# Reading a minibinder's interface with a Bacteroidota transcription initiation protein

The starting design is a helical minibinder of 93 residues. Its first helix lies across the target, a transcription initiation protein from Bacteroidota, touching strands, loops and a helix. The second helix meets that same target helix and the loop before it, while the third reaches the edge of the site.

Target sequence: MRKFALMFRMDSTSKDANPSKAQMEVYMGQWTKWINYISEKGQLAEGGNHFGPQGKVVRPHHIQEGFYEVNHEYVAGYIIVMGKDMLEAVALARECPILNGEGTSIEIREIVPPGNV

Starting binder: GRDDPALVAYSFYYFFLRFHIRRRIRAEESSSSSSSETEEQLEELLAAFEFFIEEAKRNLSPRLLRYFFRRRGDELAYLYRRLRRLLRRARRQ

A model of the two together, with the target as the first chain:
Amino acid sequence: MRKFALMFRMDSTSKDANPSKAQMEVYMGQWTKWINYISEKGQLAEGGNHFGPQGKVVRPHHIQEGFYEVNHEYVAGYIIVMGKDMLEAVALARECPILNGEGTSIEIREIVPPGNV
Amino acid sequence: GRDDPALVAYSFYYFFLRFHIRRRIRAEESSSSSSSETEEQLEELLAAFEFFIEEAKRNLSPRLLRYFFRRRGDELAYLYRRLRRLLRRARRQ
């Protein structure tokens, strides 16, 4: 079993409608179902969360205030999943409720432990 | 623990809600316009916020609930106050 980081990106200029109470209930149900599916298969690894609203970028000669953002996209959070290969990690990610939002994406990167290089 | 599936799910619910609330706050602070659509959107978003709080209280164990809100309580209070202020402003216009 290999580990994959699923990094969630959001678009800071998104024009998606604000959620109603009913839409929030549906969204919460979708996230619960998706996370439970991964967890019940033993594929939810340790770690993973959303990030807070603050951030800084440390560079060689200065500190940038605010989190890293390029083309209005920023990484909002992550989870770590277990999978046999990248194809399985992609299959898990495709069902993520975050992808219902315009301009969202999930970047998938394999986590390679120091002893496995 | 911290990686409990319920806690993970509720963390991303909060993120989703926070994303929309902050987006709405920025939009309303950069605009002097108001409309019945603005008031309606703020009312719906406030209802979604309150629904989230009630669901967390209902579905998280007392221990997980304390853990969840300990880290997020100040931000939650801030977002709630700002959203209510914007709604009061919209109702006056």

All structures here are models, and every binding outcome is a prediction drawn from them, not a measurement. Each round makes one or more swaps in the binder and compares the result with the reference, the best design so far.

## The face of helix 1

What happens with A6R and V8I in helix 1, plus A48V in helix 2? The design is predicted to bind worse. Position 6 has no steady contact either way. Ile8 adds the target's Leu44 to Ile35, and Val48 adds its Lys21 to Met24, but contacts with its Gly52 and Pro53 disappear. Extra bulk may shift the binder, though no single swap can be blamed.

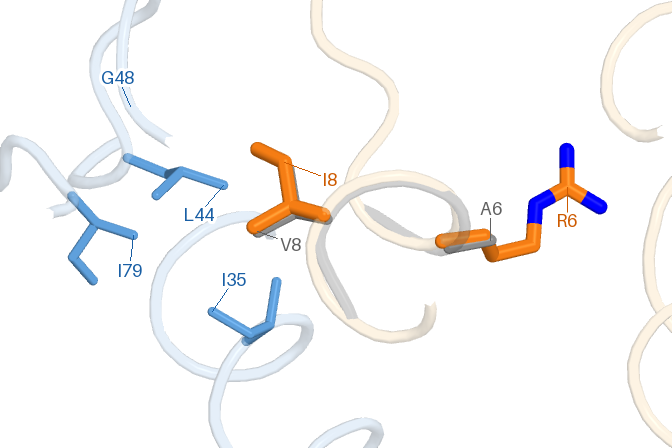
V8I and A6R near target Ile35 and Leu44, with old side chains gray, new ones orange and target residues blue. Each close-up shows one of several predicted models, with close polar atoms joined by dashes; only those that persist from model to model count as bonds in the text.

How does A9N in helix 1 fare with L45Y in helix 2? The modelled interface deteriorates sharply. Ala9 only grazes the target, whereas Asn9 packs on its Ile35 and hydrogen-bonds to Asn36. Tyr45 keeps leucine's contacts and bonds to target Asn18. Meanwhile, the binder's Phe16 loses Pro19 and its Arg23 loses the Asp16 backbone, so the new bonds may come at the expense of fit.

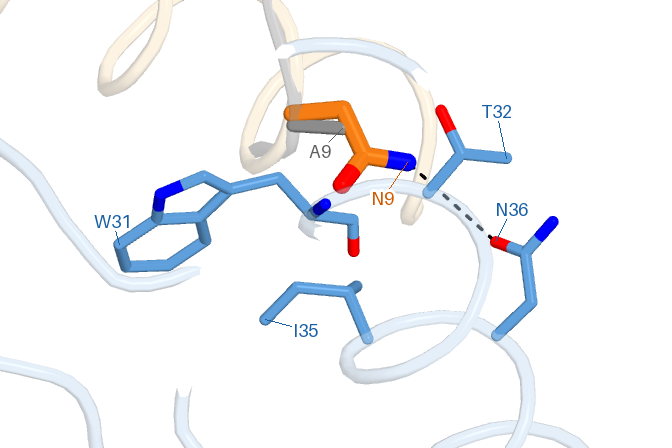
A9N beside target Trp31, Thr32, Ile35 and Asn36.

What about F16V in helix 1 with E44Q in helix 2? This is a poorer predicted binder. Phe16 spans the target's Pro19, Met24 and Tyr27, while the smaller valine reaches only Tyr27. Gln44 rests on target Ser20, as glutamate does. Lost hydrophobic packing may matter in this setting, despite gains elsewhere on helix 1.

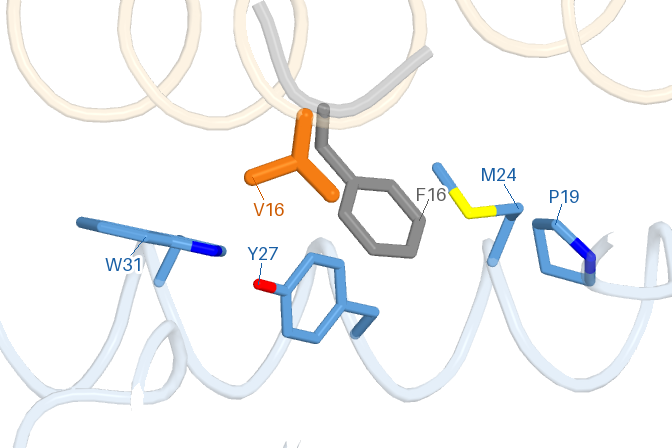
F16V among target Pro19, Met24, Tyr27 and Trp31.

Where do S11R and F15M, both in helix 1, lead? The pair is predicted to be helpful and enters the reference. Ser11's backbone bond to target His50 gives way to an arginine that bonds to the Gly48 backbone and lies against Asn49. Met15 keeps the target's His50 and Ala76 but trades Met10 for Phe8. Arginine's reach and methionine's flexibility could each suit this surface.

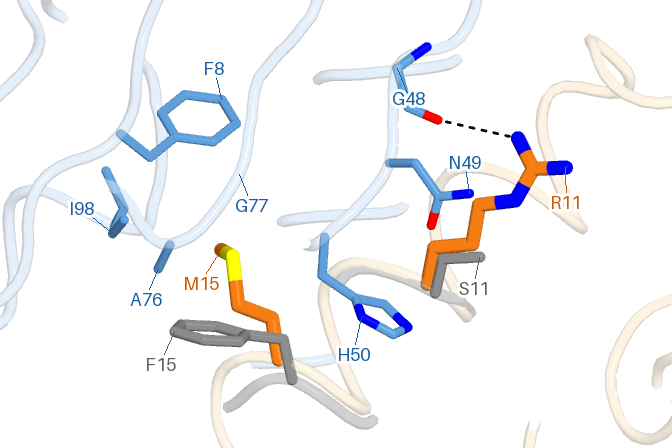
F15M and S11R near target Phe8, Gly48, Asn49, His50 and Ala76.

## The binder's N-terminus and the target's Met24 helix

What does R2A do in the binder's opening loop? It is predicted to be harmless but no help, so the reference stands. Neither side chain holds a steady contact with the target.

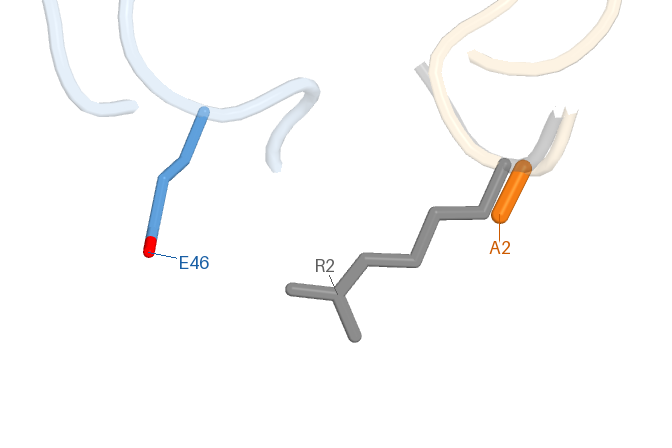
R2A near target Glu46.

And L17T and H20N in helix 1, with E55D in helix 2? The design is predicted to bind much worse. Position 17 hardly reaches target Met24 in either form, and Asp55 still meets Met28. Asn20, however, loses histidine's packing on target Pro19, and other contacts with the loop's Ser14, Asp16 and Asn18 go too. A looser hold there is a plausible cause, as is the lower helix propensity of the new residues.

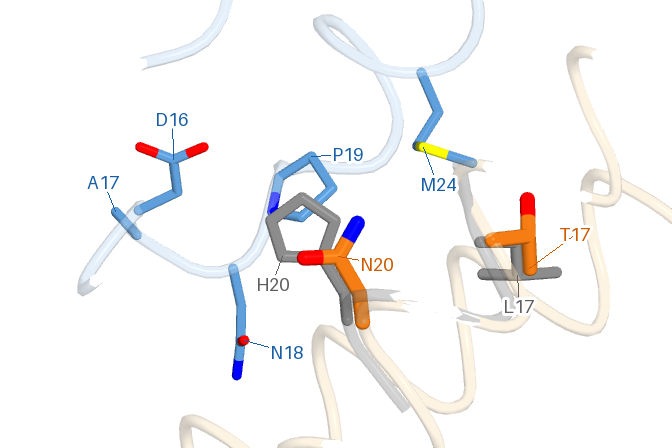
H20N and L17T near target Asn18, Pro19 and Met24.

What follows from Y13A alone, in helix 1? The modelled interface improves, and this becomes the reference. Tyr13 hydrogen-bonds to the target's Thr32 and Met28 backbone and packs on Met28 and Trp31; alanine keeps only the Met28 packing. Yet the binder's Ala9 now reaches Trp31 and its Phe52 reaches Met28. Removing the ring may let the helices settle together, outweighing the lost bonds.

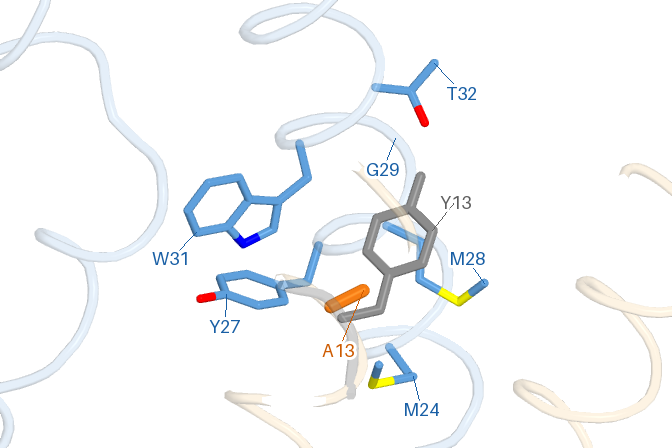
Y13A facing target Met28, Trp31 and Thr32.

## The target's Ser14 loop and the surfaces around it

How does Q41D in helix 2 compare? Predicted binding is about the same, and the swap is not kept. Both residues merely brush target Asn18, so the added charge probably has little to act on.

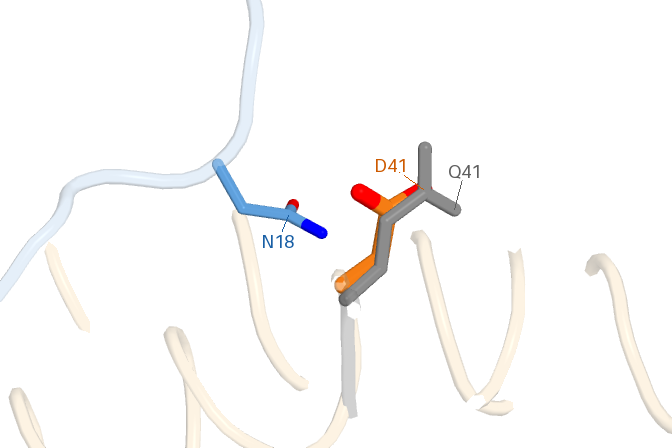
Q41D beside target Asn18.

What comes of D3V in the opening loop with F19N in helix 1? The pair is predicted to be very harmful. Valine cannot make Asp3's side-chain hydrogen bonds, and the link to the target's Gly47 backbone is lost. Phe19 covers target Met10, Asp11 and Ser14, whereas the small, polar asparagine only skims Met10 and Tyr74. Either loss could explain the decline.

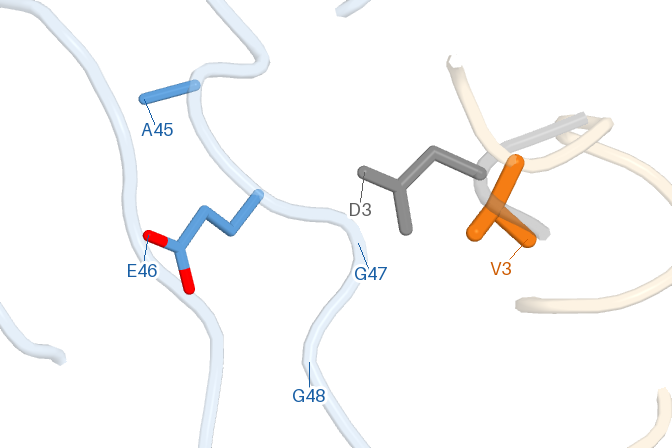
D3V near target Glu46, Gly47 and Gly48.

What if F16Y in helix 1 accompanies F51W in helix 2? The modelled interface holds level, leaving the reference in place. Tyr16 retains the target's Pro19, Met24 and Tyr27, and Trp51 retains its Lys21, Met24, Glu25 and Met28. The larger aromatics seem to fit without finding new partners.

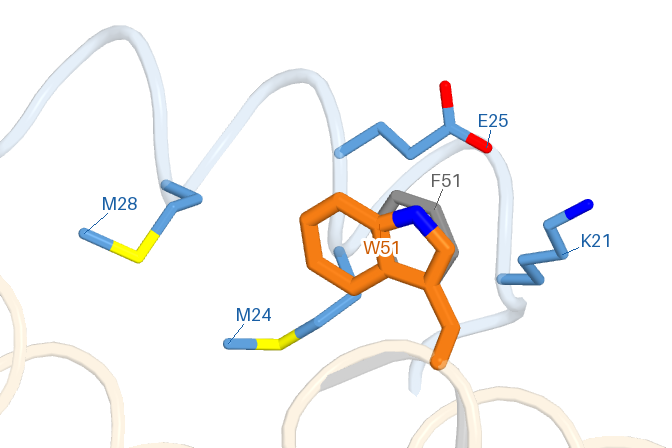
F51W against target Lys21, Met24, Glu25 and Met28.

How do F16V and E44Q fare on this reference, joined by R72N in helix 3? The result is a better predicted binder, and all three swaps are carried forward. Val16 gives up the target's Pro19 and Met24 but touches Met10 as well as Tyr27. Gln44 adds Pro19 packing to its Ser20 contact and bonds to the Asn18 backbone. The shorter Asn72 drops arginine's bond to target Asn49 but keeps one to His50, against which the binder's Arg11 now packs.

F16V and E44Q together did worse earlier. The difference could come from R72N or from the swaps already adopted at positions 11, 13 and 15, a reminder that a swap's value can depend on its surroundings.

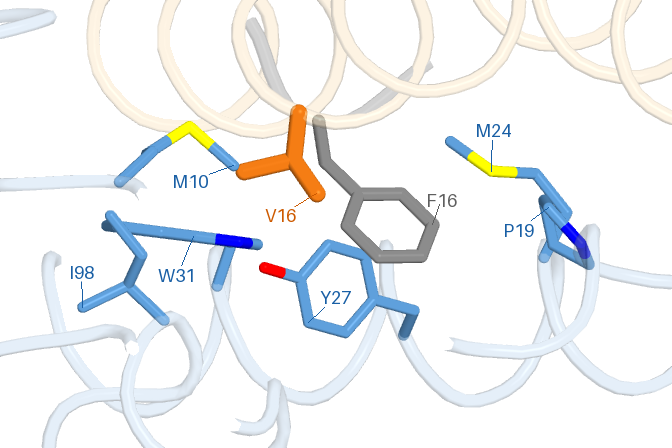
F16V among target Met10, Pro19, Met24 and Tyr27.

What is the effect of R23K in helix 1? It is predicted to be harmless, with no gain to justify keeping it. Arginine bonds to the target's Ser14, Asn18 and Asp16 backbone; lysine bonds to the Ser12 and Ser14 backbones and packs on Asp16. Either long, positive donor appears to suit this loop.

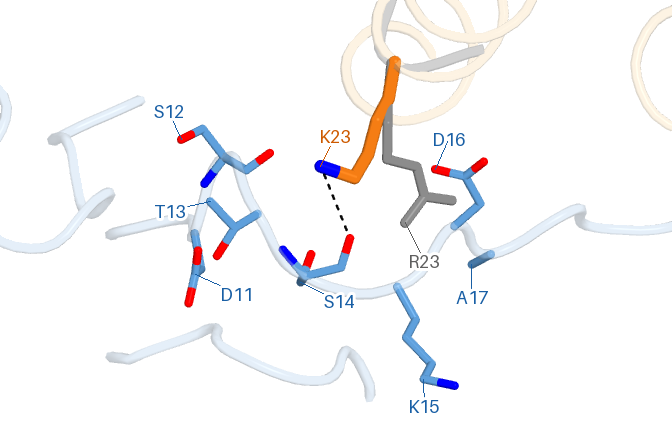
R23K beside target Ser12, Ser14 and Asp16.

## Along helix 1, from Pro5 to Arg24

What do P5A and F19H in helix 1 do alongside A48V in helix 2? The design is a far poorer predicted binder. Ala5 loses proline's packing on target Ser39, and the binder's Asp3 lets go of Glu46 and Gly47. His19 leaves target Ser14 but bonds to Tyr74 and the Asp11 backbone, while Val48 spreads onto Ser20 and Lys21. These additions evidently do not compensate; a loosened N-terminus, a more polar ring or crowding could each contribute.

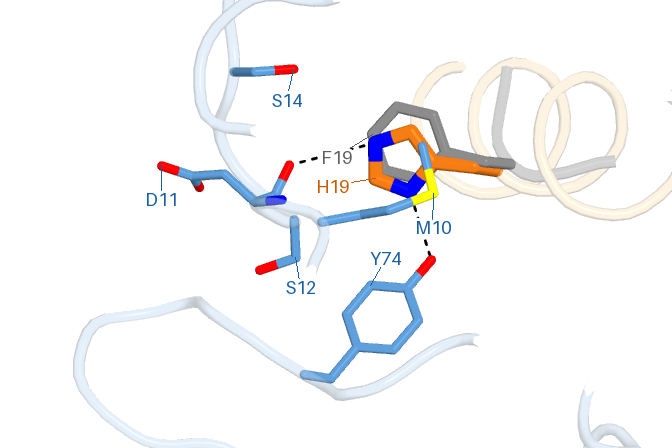
F19H near target Met10, Asp11, Ser14 and Tyr74.

What about Y14F and R24A in helix 1, with Q41M in helix 2? Predicted binding hardly moves, and the reference stays. Phe14 packs on target His50 just as tyrosine does, suggesting the hydroxyl is dispensable. Ala24 loses a glancing contact with target Asn18, while Met41 gains a firmer one.

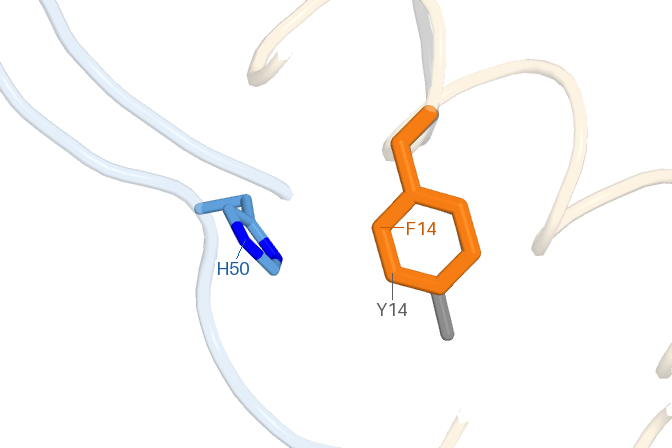
Y14F against target His50.

What does P5A do by itself? It is predicted to bind worse and is set aside. Alanine only grazes the target's Ile35, Asn36 and Ser39, and the binder's Asp3 loses its packing on Glu46. Proline's rigid ring probably both meets Ser39 and steadies the start of helix 1. The drop is smaller than with F19H and A48V included, suggesting that at least one of those adds harm.

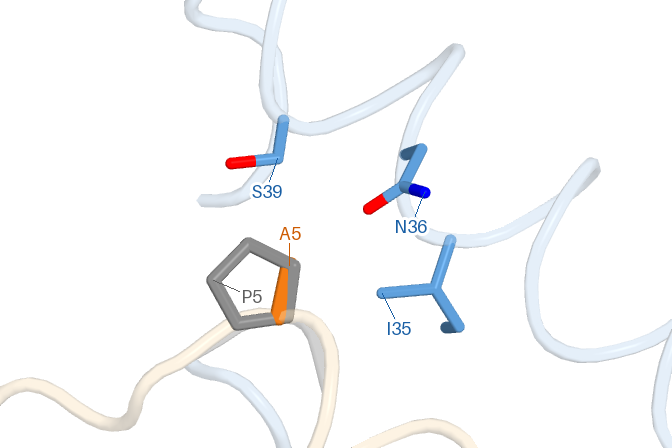
P5A near target Ile35, Asn36 and Ser39.

How do V8A, M15L and R18I, all in helix 1, turn out? The modelled interface deteriorates. Ala8 still touches target Ile35 and Gly47, and Leu15 trades Phe8 for Met10. Ile18 has no steady contact, whereas arginine packs on target His50 and bonds to both it and the Phe51 backbone. That loss is the likeliest cause, though it is not tested alone.

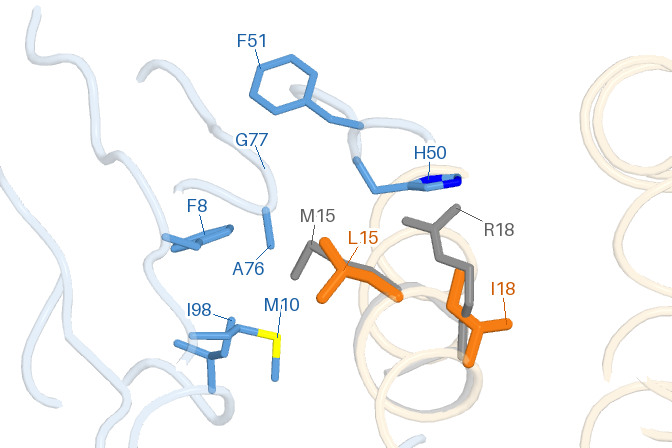
M15L and R18I near target Phe8, Met10, His50 and Phe51.

## The whole interface

The best design carries S11R, Y13A, F15M, F16V, E44Q and R72N. It is predicted to bind far better than the start, with a confidently modelled interface.

Final binder: GRDDPALVAYRFAYMVLRFHIRRRIRAEESSSSSSSETEEQLEQLLAAFEFFIEEAKRNLSPRLLRYFFRRNGDELAYLYRRLRRLLRRARRQ

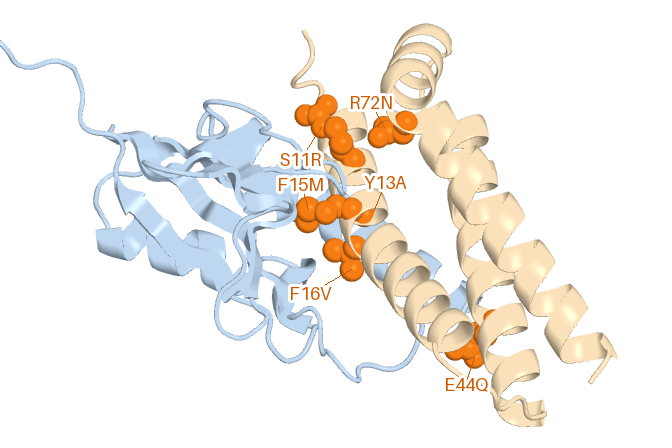
The final complex, with the target pale blue, the binder pale orange and side chains that differ from the start shown as orange spheres.

The predictions favor a hydrophobic centre on helix 1. The binder's Phe12, never swapped, sits among the target's Phe8, Trp31, Tyr78 and Ile79, with Met15, Val16 and Phe19 covering neighbouring surface. Small residues appear to suit positions 9, 13 and 48, with the clearest evidence for Ala13. An aromatic at 51 lies along the target's Met24 helix.

Around that centre, the predictions favor hydrogen-bond donors: Arg11, Arg18 and Asn72 toward the target's Gly48 to Phe51 stretch, and arginine or lysine at 23, with Gln44, toward its Ser14 loop. Asp3 and Pro5 appear to secure the binder's N-terminus, and His20 rests on target Pro19.

They argue against tyrosine at 13 and alanine at 5. Less certainly, since these swaps come in groups, they discourage polar residues at 19, extra bulk at 9, 45 or 48, and losing the side chains of Asp3, Arg18 or His20. On this target, predicted binding seems to depend more on overall fit than on added hydrogen bonds.